User: An isoleucine sits midway along the target strand that this minibinder pairs with. The target is a bacterial helix-turn-helix domain-containing protein. How do the two fit together?

Target: MEIDKIIADNLKRIREQKNLSLSQLSEKTGLSKVMLSQLEKGGSNPTINNIWKIANALDISYTALLDSTGSSAAVIERAQLSPQSSEDGHYRVLCYYASSAERSFEWFQMELDANCGYISVGHRSRALEYLIVQSGVLQIETHGQRYILRSGDAISFQASEPHIYSNLGETIVLANIINYYPV

Starting binder: MSEEEREREERGAQEALEMLRRLGVRPQRSSGGRLSASIPGKDWRELLEAIRKHGADAARVLAKALRLLAAE

This is the structural model for those sequences.
């Protein structure tokens, strides 16, 4: 997504939320009404200085104008995701949300084929894994304990430690995983 | 960890490593530094059974074996 379109959409949304006209924002920023109108149409690249003037006038952070997630809903279509597979193809993950500087967690759907196992030595960084079984029966082994999870069951554990998933049943296991990375 | 636990882990890891080699398991690394593998069906059950006979934590044993395999 182009940065000038992100700024345009955010500027229009936030200005309207604060019940400001373009004329009123022009007075607050010292920028011309024509320039602000062009910025909201996405047809120009604002300077960093102009972005700071706008953020200060709106009493928001600089990053709020650059945030593509805003306050609006966003649909992620499963069909557009590319699965990542294990070498033998029996374990697959679909990433709905990757971690980033502004998101301290990641969200995957995992798939484990019938009659298969998966071993992870654990993440190098501290991570808490939250897992809920969507369908199938999943066995998880960590810290010398075995847990059996049926559809709708959830668990949390230290993903930095070794852990095993086992699908000893006859149907595929689907589960949702959130890995949270404490600051 | 007691010396006995450490010895059980080491024996389990050596057996698991030999089994992983015979199965041709290829560990993979993720961008997050996670070393992992998946193992199908009957081989998975046999691997877990063999590890558990040593009376050690199966996840720790298998993780150790996987690290050793990846270092080859």
């Amino acid at each position: 997504m182009e940065i000038d379109k992100i700024i345009a959409d955010n500027l229009k949304r936030i200005r309207e939320q604060k019940n400001l006209s373009l004329s009123q924002l022009s007075e607050k920023t010292g920028l011309s009404k024509v320039m602000l109108s062009q910025l909201e149409k996405g047809g120009s690249n604002p300077t960093i200085n102009n972005i700071w003037k706008i953020a200060n006038a709106l009493d928001i952070s600089y990053t709020a104008l650059l945030d593509s997630t805003g306050s609006s809903a966003a649909v992620i279509e499963r069909a557009q995701l590319s699965p990542q597979s294990s070498e033998d193809g029996h374990y697959r993950v679909l990433c709905y949300y990757a971690s980033s500087a502004e998101r301290s967690f990641e969200w995957f759907q995992m798939e484990l084929d019938a009659n298969c196992g998966y071993i992870s030595v654990g993440h190098r960084s501290r991570a808490l894994e939250y897992l809920i079984v969507q369908s199938g029966v999943l066995q998880i082994e960590t810290h010398g304990q075995r847990y059996i999870l049926r559809s709708g069951d959830a668990i949390s554990f230290q993903a930095s430690e070794p852990h095993i998933y086992s699908n000893l049943g006859e149907t595929i296991v689907l589960a949702n995983i959130i890995n949270y990375y404490p600051v | 960890m007691s010396e006995e636990e450490r010895e059980r882990e080491e024996r389990g890891a050596q057996e698991a490593l030999e089994m992983l080699r015979r199965l041709g398991v290829r560990p993979q690394r993720s961008s997050g530094g996670r070393l992992s593998a998946s193992i199908p069906g009957k081989d998975w059950r046999e691997l877990l059974e063999a590890i558990r006979k040593h009376g050690a934590d199966a996840a720790r044993v298998l993780a150790k074996a996987l690290r050793l395999l990846a270092a080859e």

Expert: That isoleucine is the target's Ile119. The binder's second strand runs alongside it, with Leu35, Ala37, Ile39 and Gly41 making backbone hydrogen bonds to the target's Val121, Ile119, Gly117 and Asn115, respectively. The binder's second and third helices cover the neighboring surface. All structures and binding effects here are computed, not measured.

User: Would A37I make the binder hold on more firmly?

Expert: No, it is predicted to hold far less firmly. Position 37 keeps its backbone bond to the target's Ile119, but binder Ser36, Trp44 and Arg67 each lose some packing. A branched side chain may be too bulky here.

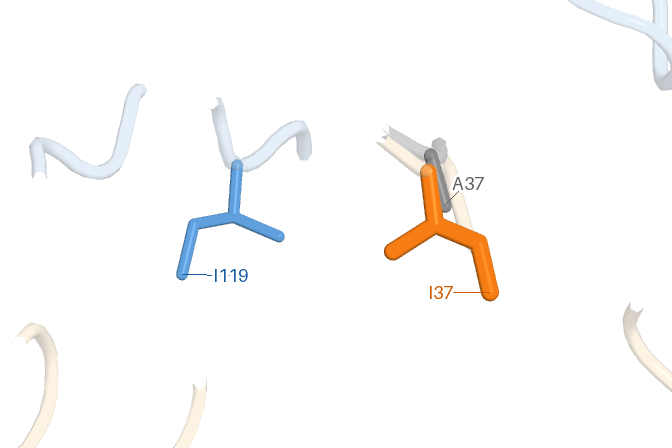
A37I beside Ile119, with the old side chain in gray, the new one in orange and target residues in blue. Here and below, any dashes link polar atoms that lie close in one sampled model; the description keeps to bonds found in a majority of the models.

User: Does the L35M, R52K mutant lose affinity?

Expert: Yes, predicted affinity falls. Met35 still pairs with and rests against the target's Val121, and Lys52, in the second helix, keeps the salt bridge to the target's Glu141. These preserved contacts do not explain the drop, and either mutation could be responsible.

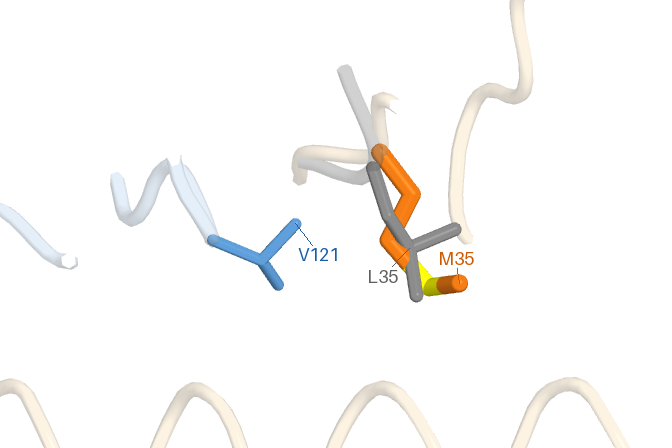
L35M beside the target's Val121.

User: Can I order A37G with R60V without worrying about losing binding?

Expert: No, binding is expected to drop sharply. Gly37 keeps the backbone bond to the target's Ile119, and Val60, in the third helix, only grazes the target's Pro162, as arginine did. Glycine may loosen the pairing strand, though its effect is not isolated.

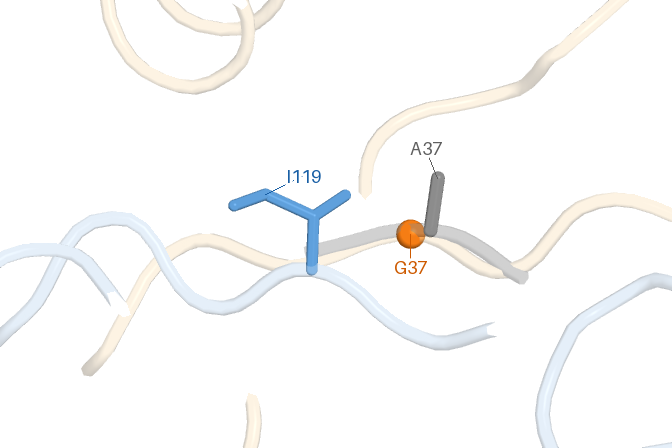
A37G beside the target's Ile119.

User: Up, down or flat: how does L48D affect binding?

Expert: Far down, in the prediction. Leu48, in the second helix, lightly brushes the target's Ile164 and Ser166. Aspartate replaces that hydrophobic side chain with a negative charge near the target's Glu141, so repulsion probably contributes.

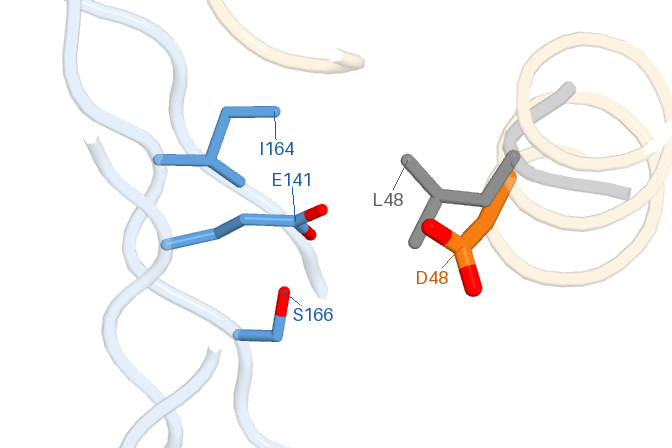
L48D with the target's Glu141, Ile164 and Ser166.

User: Would L35F together with A37G give a firmer hold?

Expert: No, the modelled hold is much weaker. Both positions keep their backbone bonds, and Phe35 lies against the target's Val121 as leucine did, but binder Arg67 loses contact with that valine. Both mutants carrying Gly37 fare badly, which casts suspicion on glycine without clearing phenylalanine.

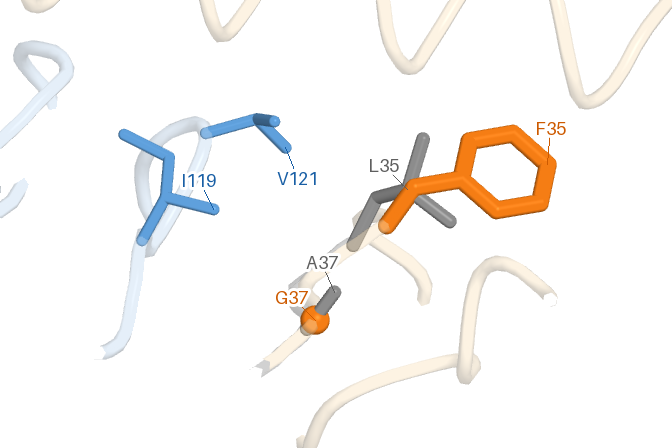
L35F and A37G with the target's Ile119 and Val121.

User: Does L48A lose affinity?

Expert: Yes, computed affinity is lower. Alanine gives up leucine's light touch on the target's Ile164 and Ser166, and nearby binder Arg45 loses its hydrogen bond and packing with the target's Leu168. No charge is added, so leucine's bulk itself seems useful, perhaps in seating the helix.

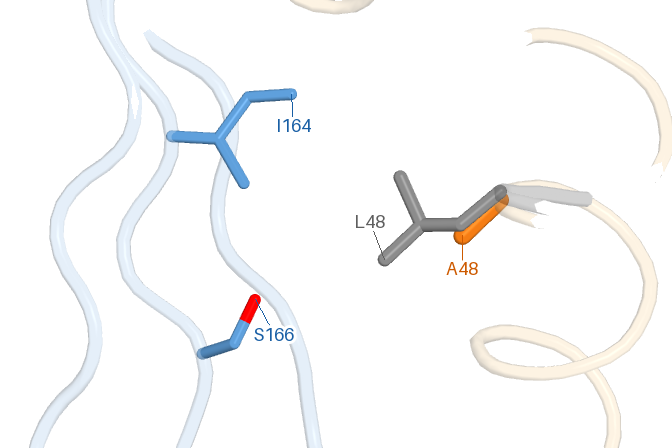
L48A with the target's Ile164 and Ser166.

User: Can I order A58Q with A59G and expect to keep binding?

Expert: No, a large drop is predicted. In the third helix, Gln58 presses on the target's Glu141, which alanine only skimmed, and binder Arg52 loses its salt bridge to that glutamate. Gly59 gives up most of alanine's contact with the target's Pro162. Crowding, a floppier helix or both could be the cause.

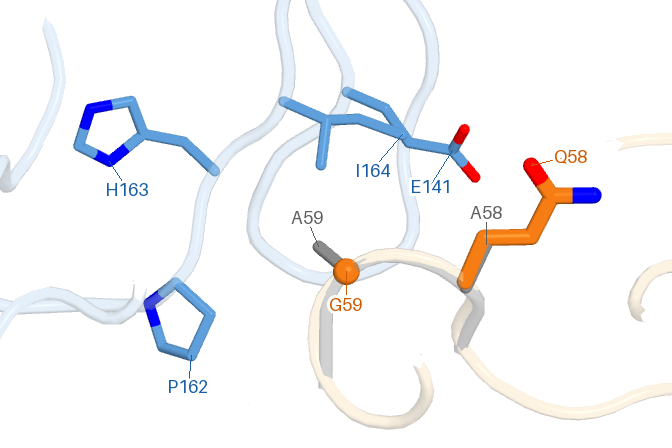
A58Q and A59G with the target's Glu141, Pro162, His163 and Ile164.

User: Up, down or flat for L48E?

Expert: Down, by prediction. Glutamate forms a salt bridge with the target's Arg146, but it also sits near the target's like-charged Glu141. The bridge may explain why it suffers less than aspartate. Still, leucine beats all three replacements, suggesting that this spot prefers hydrophobic bulk.

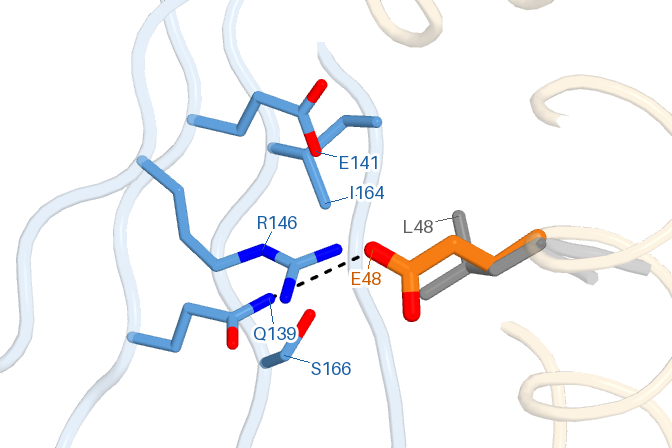
L48E with the target's Glu141, Arg146, Ile164 and Ser166.

User: Would the binder hold more firmly with L20Y and G32D?

Expert: Yes, it is predicted to hold more firmly, and this mutant becomes the current lead. Tyr20 reaches from the first helix to brush the target's Ile119, where leucine made no lasting contact. In the loop, Asp32 trades glycine's backbone bond to the target's His123 for a faint touch on Arg124. Binder Arg34 also gains a salt bridge to the target's Glu106, and binder Leu62 meets the target's Ile164. The credit cannot be divided between the mutations.

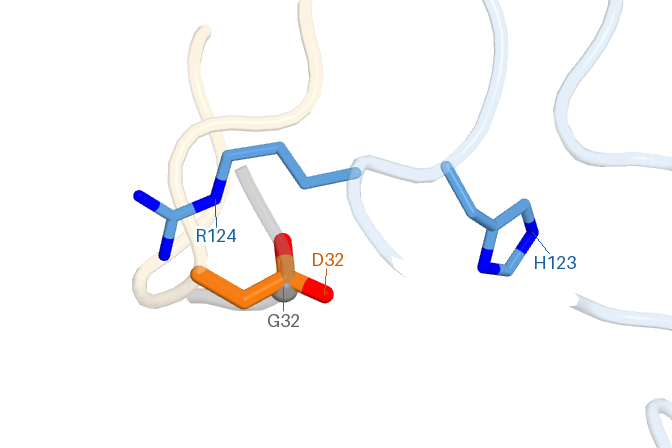
G32D with the target's His123 and Arg124.

User: Does adding D57E and L66I to the current lead cost affinity?

Expert: Yes, the predicted loss is large. Loop residue Glu57 still hydrogen-bonds to the backbone of the target's Gly144, and Ile66 still sits against the target's Val121, so the contacts offer no explanation. Isoleucine generally suits a helix less well than leucine, but neither mutation is isolated.

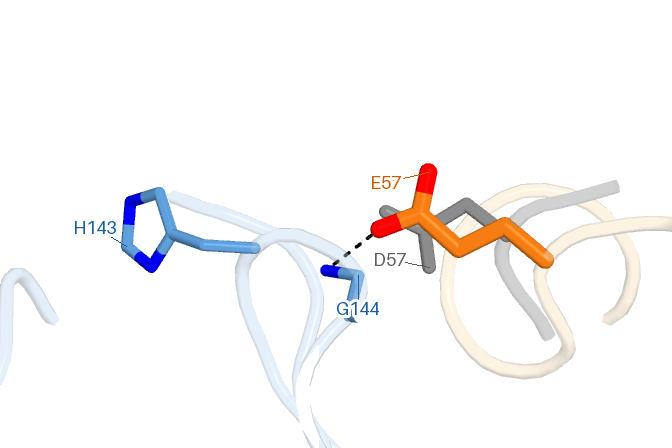
D57E with the target's His143 and Gly144.

User: Can I order A37I with P40M without risking binding?

Expert: No, binding likely drops. Ile37 adds side-chain packing on the target's Ile119, and Met40 settles against the target's His90 and Cys116, which proline barely reaches in the current lead. However, the bridge from binder Arg34 to the target's Glu106 disappears, and binder Trp44 packs less on the target's Ser166. Extra bulk on this strand may disturb the surrounding fit.

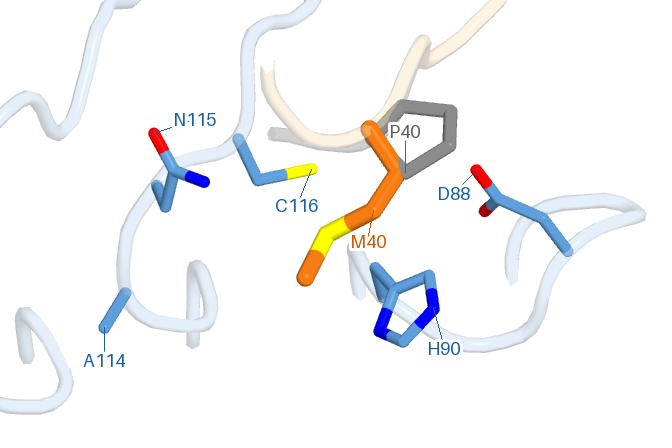
P40M with the target's Asp88, His90, Asn115 and Cys116.

User: Up, down or flat for S38T?

Expert: Up, according to the prediction, so S38T joins L20Y and G32D in the current lead. Serine hydrogen-bonds to the target's Ser86 and Asp88. Threonine keeps only the Asp88 bond, but now packs against the target's Tyr91 and Tyr118. Binder Tyr20 and Ile39 also close onto the target's Ile119, although binder Ser36 loses its hydrogen bond to Tyr118. Threonine probably suits the site because it keeps a hydroxyl, adds a methyl beside aromatic rings and favors strands.

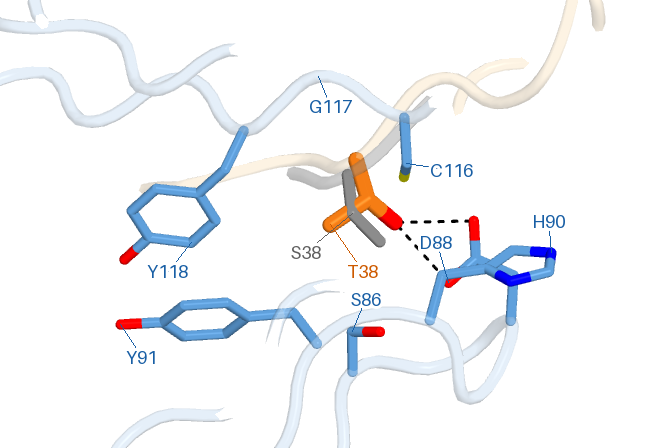
S38T with the target's Ser86, Asp88, Tyr91 and Tyr118.

User: Would S31P with I39V tighten the hold?

Expert: No, the modelled hold is about as firm as before, and the current lead stays. Pro31 gives the loop a new contact with the target's Gln84. The shorter Val39 keeps the backbone bond to the target's Gly117 but no longer packs on Ile119. The effects may be small, or they may cancel.

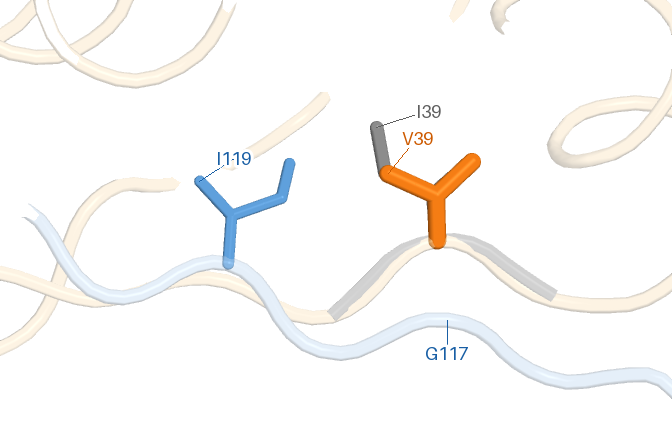
I39V with the target's Gly117 and Ile119.

User: Does A65G lose affinity?

Expert: Yes, predicted affinity falls steeply. Neither alanine nor glycine makes lasting contact with the target from this third-helix position, yet binder Trp44 slips off the target's Gly117 and Ile119, and binder Thr38 off the target's Tyr118. Glycine plausibly destabilizes the helix and shifts the fold that presents those residues.

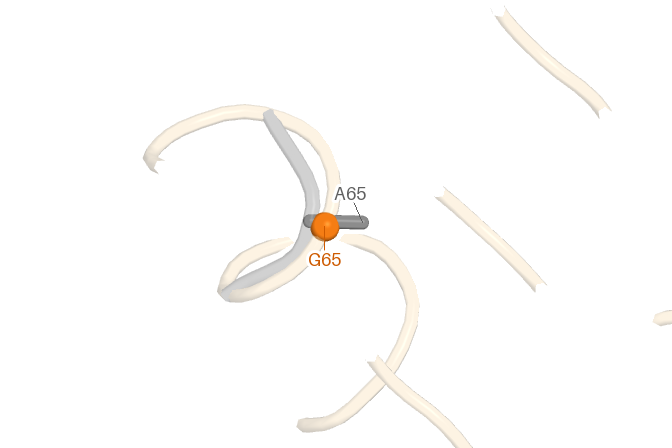
A65G, with no target residue near enough to be drawn.

User: Can I order R34D with I39V and count on keeping binding?

Expert: No, binding is expected to fall a long way. Asp34, on the pairing strand, keeps arginine's hydrogen bond and packing with the target's His123, while Val39 again gives up the target's Ile119. Binder Trp44 loses its contacts with the target's Ile119, Ile164 and Ser166. Since I39V is tolerated alongside S31P, the likelier cause is the charge reversal near the target's Glu106.

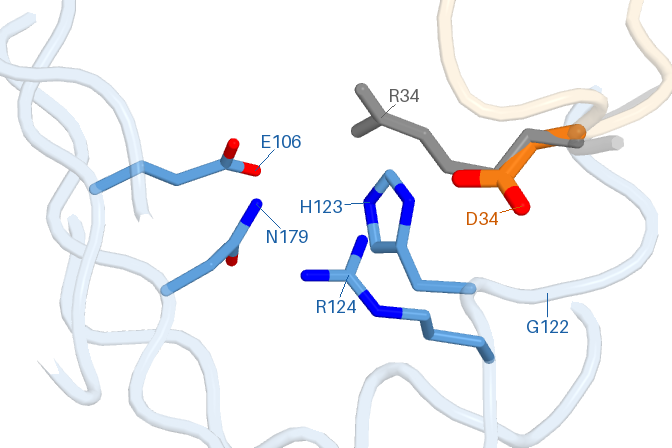
R34D with the target's Glu106, His123 and Arg124.

User: Up, down or flat for L35V with A58P?

Expert: Flat, in the prediction, so neither mutation is carried forward. Val35 preserves leucine's backbone pairing and packing with the target's Val121. Pro58 skims the target's Glu141, as alanine does, and also Ile164. Valine suits strands, and proline is often tolerated at the start of a helix, which may explain the result.

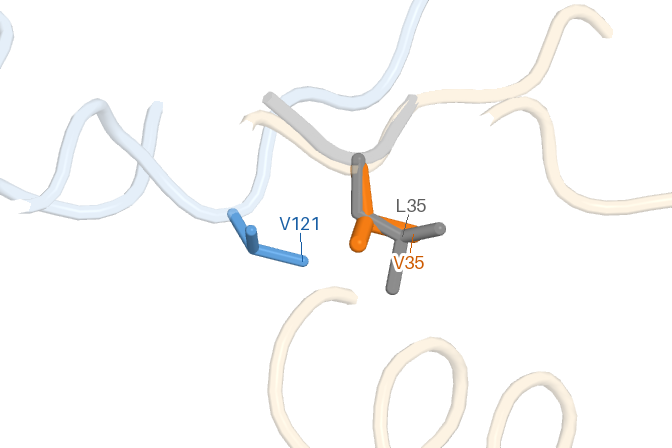
L35V beside the target's Val121.

User: Would R26K with R34D hold the target more firmly?

Expert: No, far less firmly, by prediction. Loop residue Lys26 still lies against the target's Glu87 but loses arginine's salt bridge to it. Asp34 keeps its contacts with the target's His123, while binder Asp32 now sits near the target's Glu106. Both mutants carrying R34D drop sharply, suggesting too much negative charge here, though R26K may add to the loss.

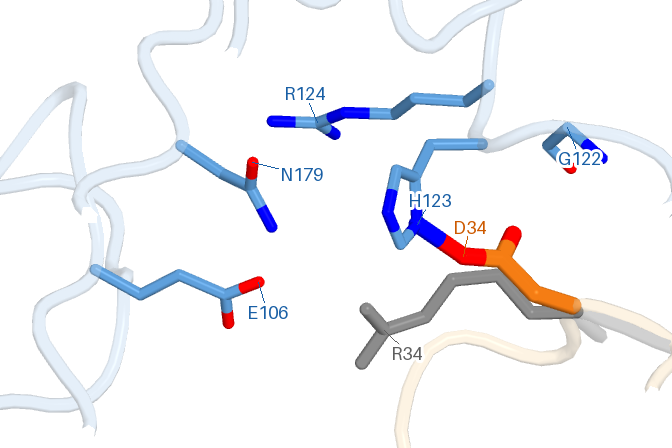
R34D with the target's Glu106, His123 and Arg124.

User: Which design comes out best overall?

Expert: The one carrying L20Y, G32D and S38T. It is predicted to bind better than the starting binder, and its interface is modelled with confidence.

Final binder: MSEEEREREERGAQEALEMYRRLGVRPQRSSDGRLSATIPGKDWRELLEAIRKHGADAARVLAKALRLLAAE

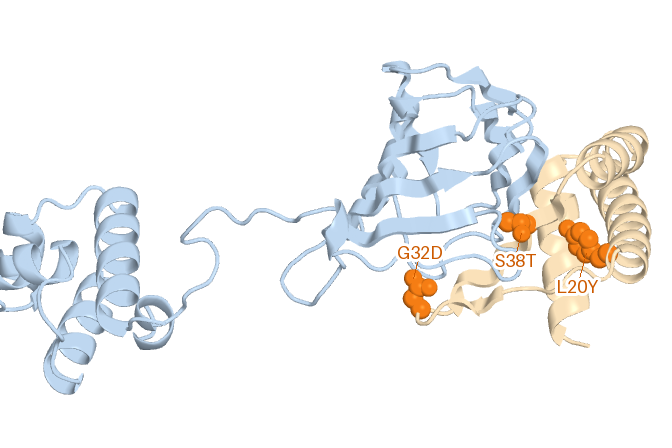
The whole final complex, with the target in pale blue, the binder in pale orange and the side chains that differ from the start as orange spheres.

User: What does this target want from a binder?

Expert: The predictions favor a strand whose backbone, at binder positions 35, 37, 39 and 41, pairs with the target from Val121 to Asn115. They favor leucine or valine at 35, a small alanine at 37, and threonine at 38, where it serves both the target's Asp88 and its Tyr91 and Tyr118.

Around that strand, the best model covers the target's Ile119, Val121, Pro162 and Ile164 with binder Tyr20, Ile39, Trp44, Ala59, Leu62, Ala63 and Leu66. At the edges, binder Arg26 and Arg52 form salt bridges with the target's Glu87 and Glu141, while binder Arg34 and Arg45 hydrogen-bond to the target's His123 and Asn115. Many of these are never varied alone, so their individual worth is uncertain.

The predictions argue against isoleucine at binder position 37, alanine or an acid in place of Leu48, and glycine at 65. Less certainly, since they appear only in pairs of mutations, they also disfavor aspartate at 34 and glycine at 37 or 59. They favor a snug fit on a well-supported fold over added bulk or a new salt bridge that comes at the expense of that fit.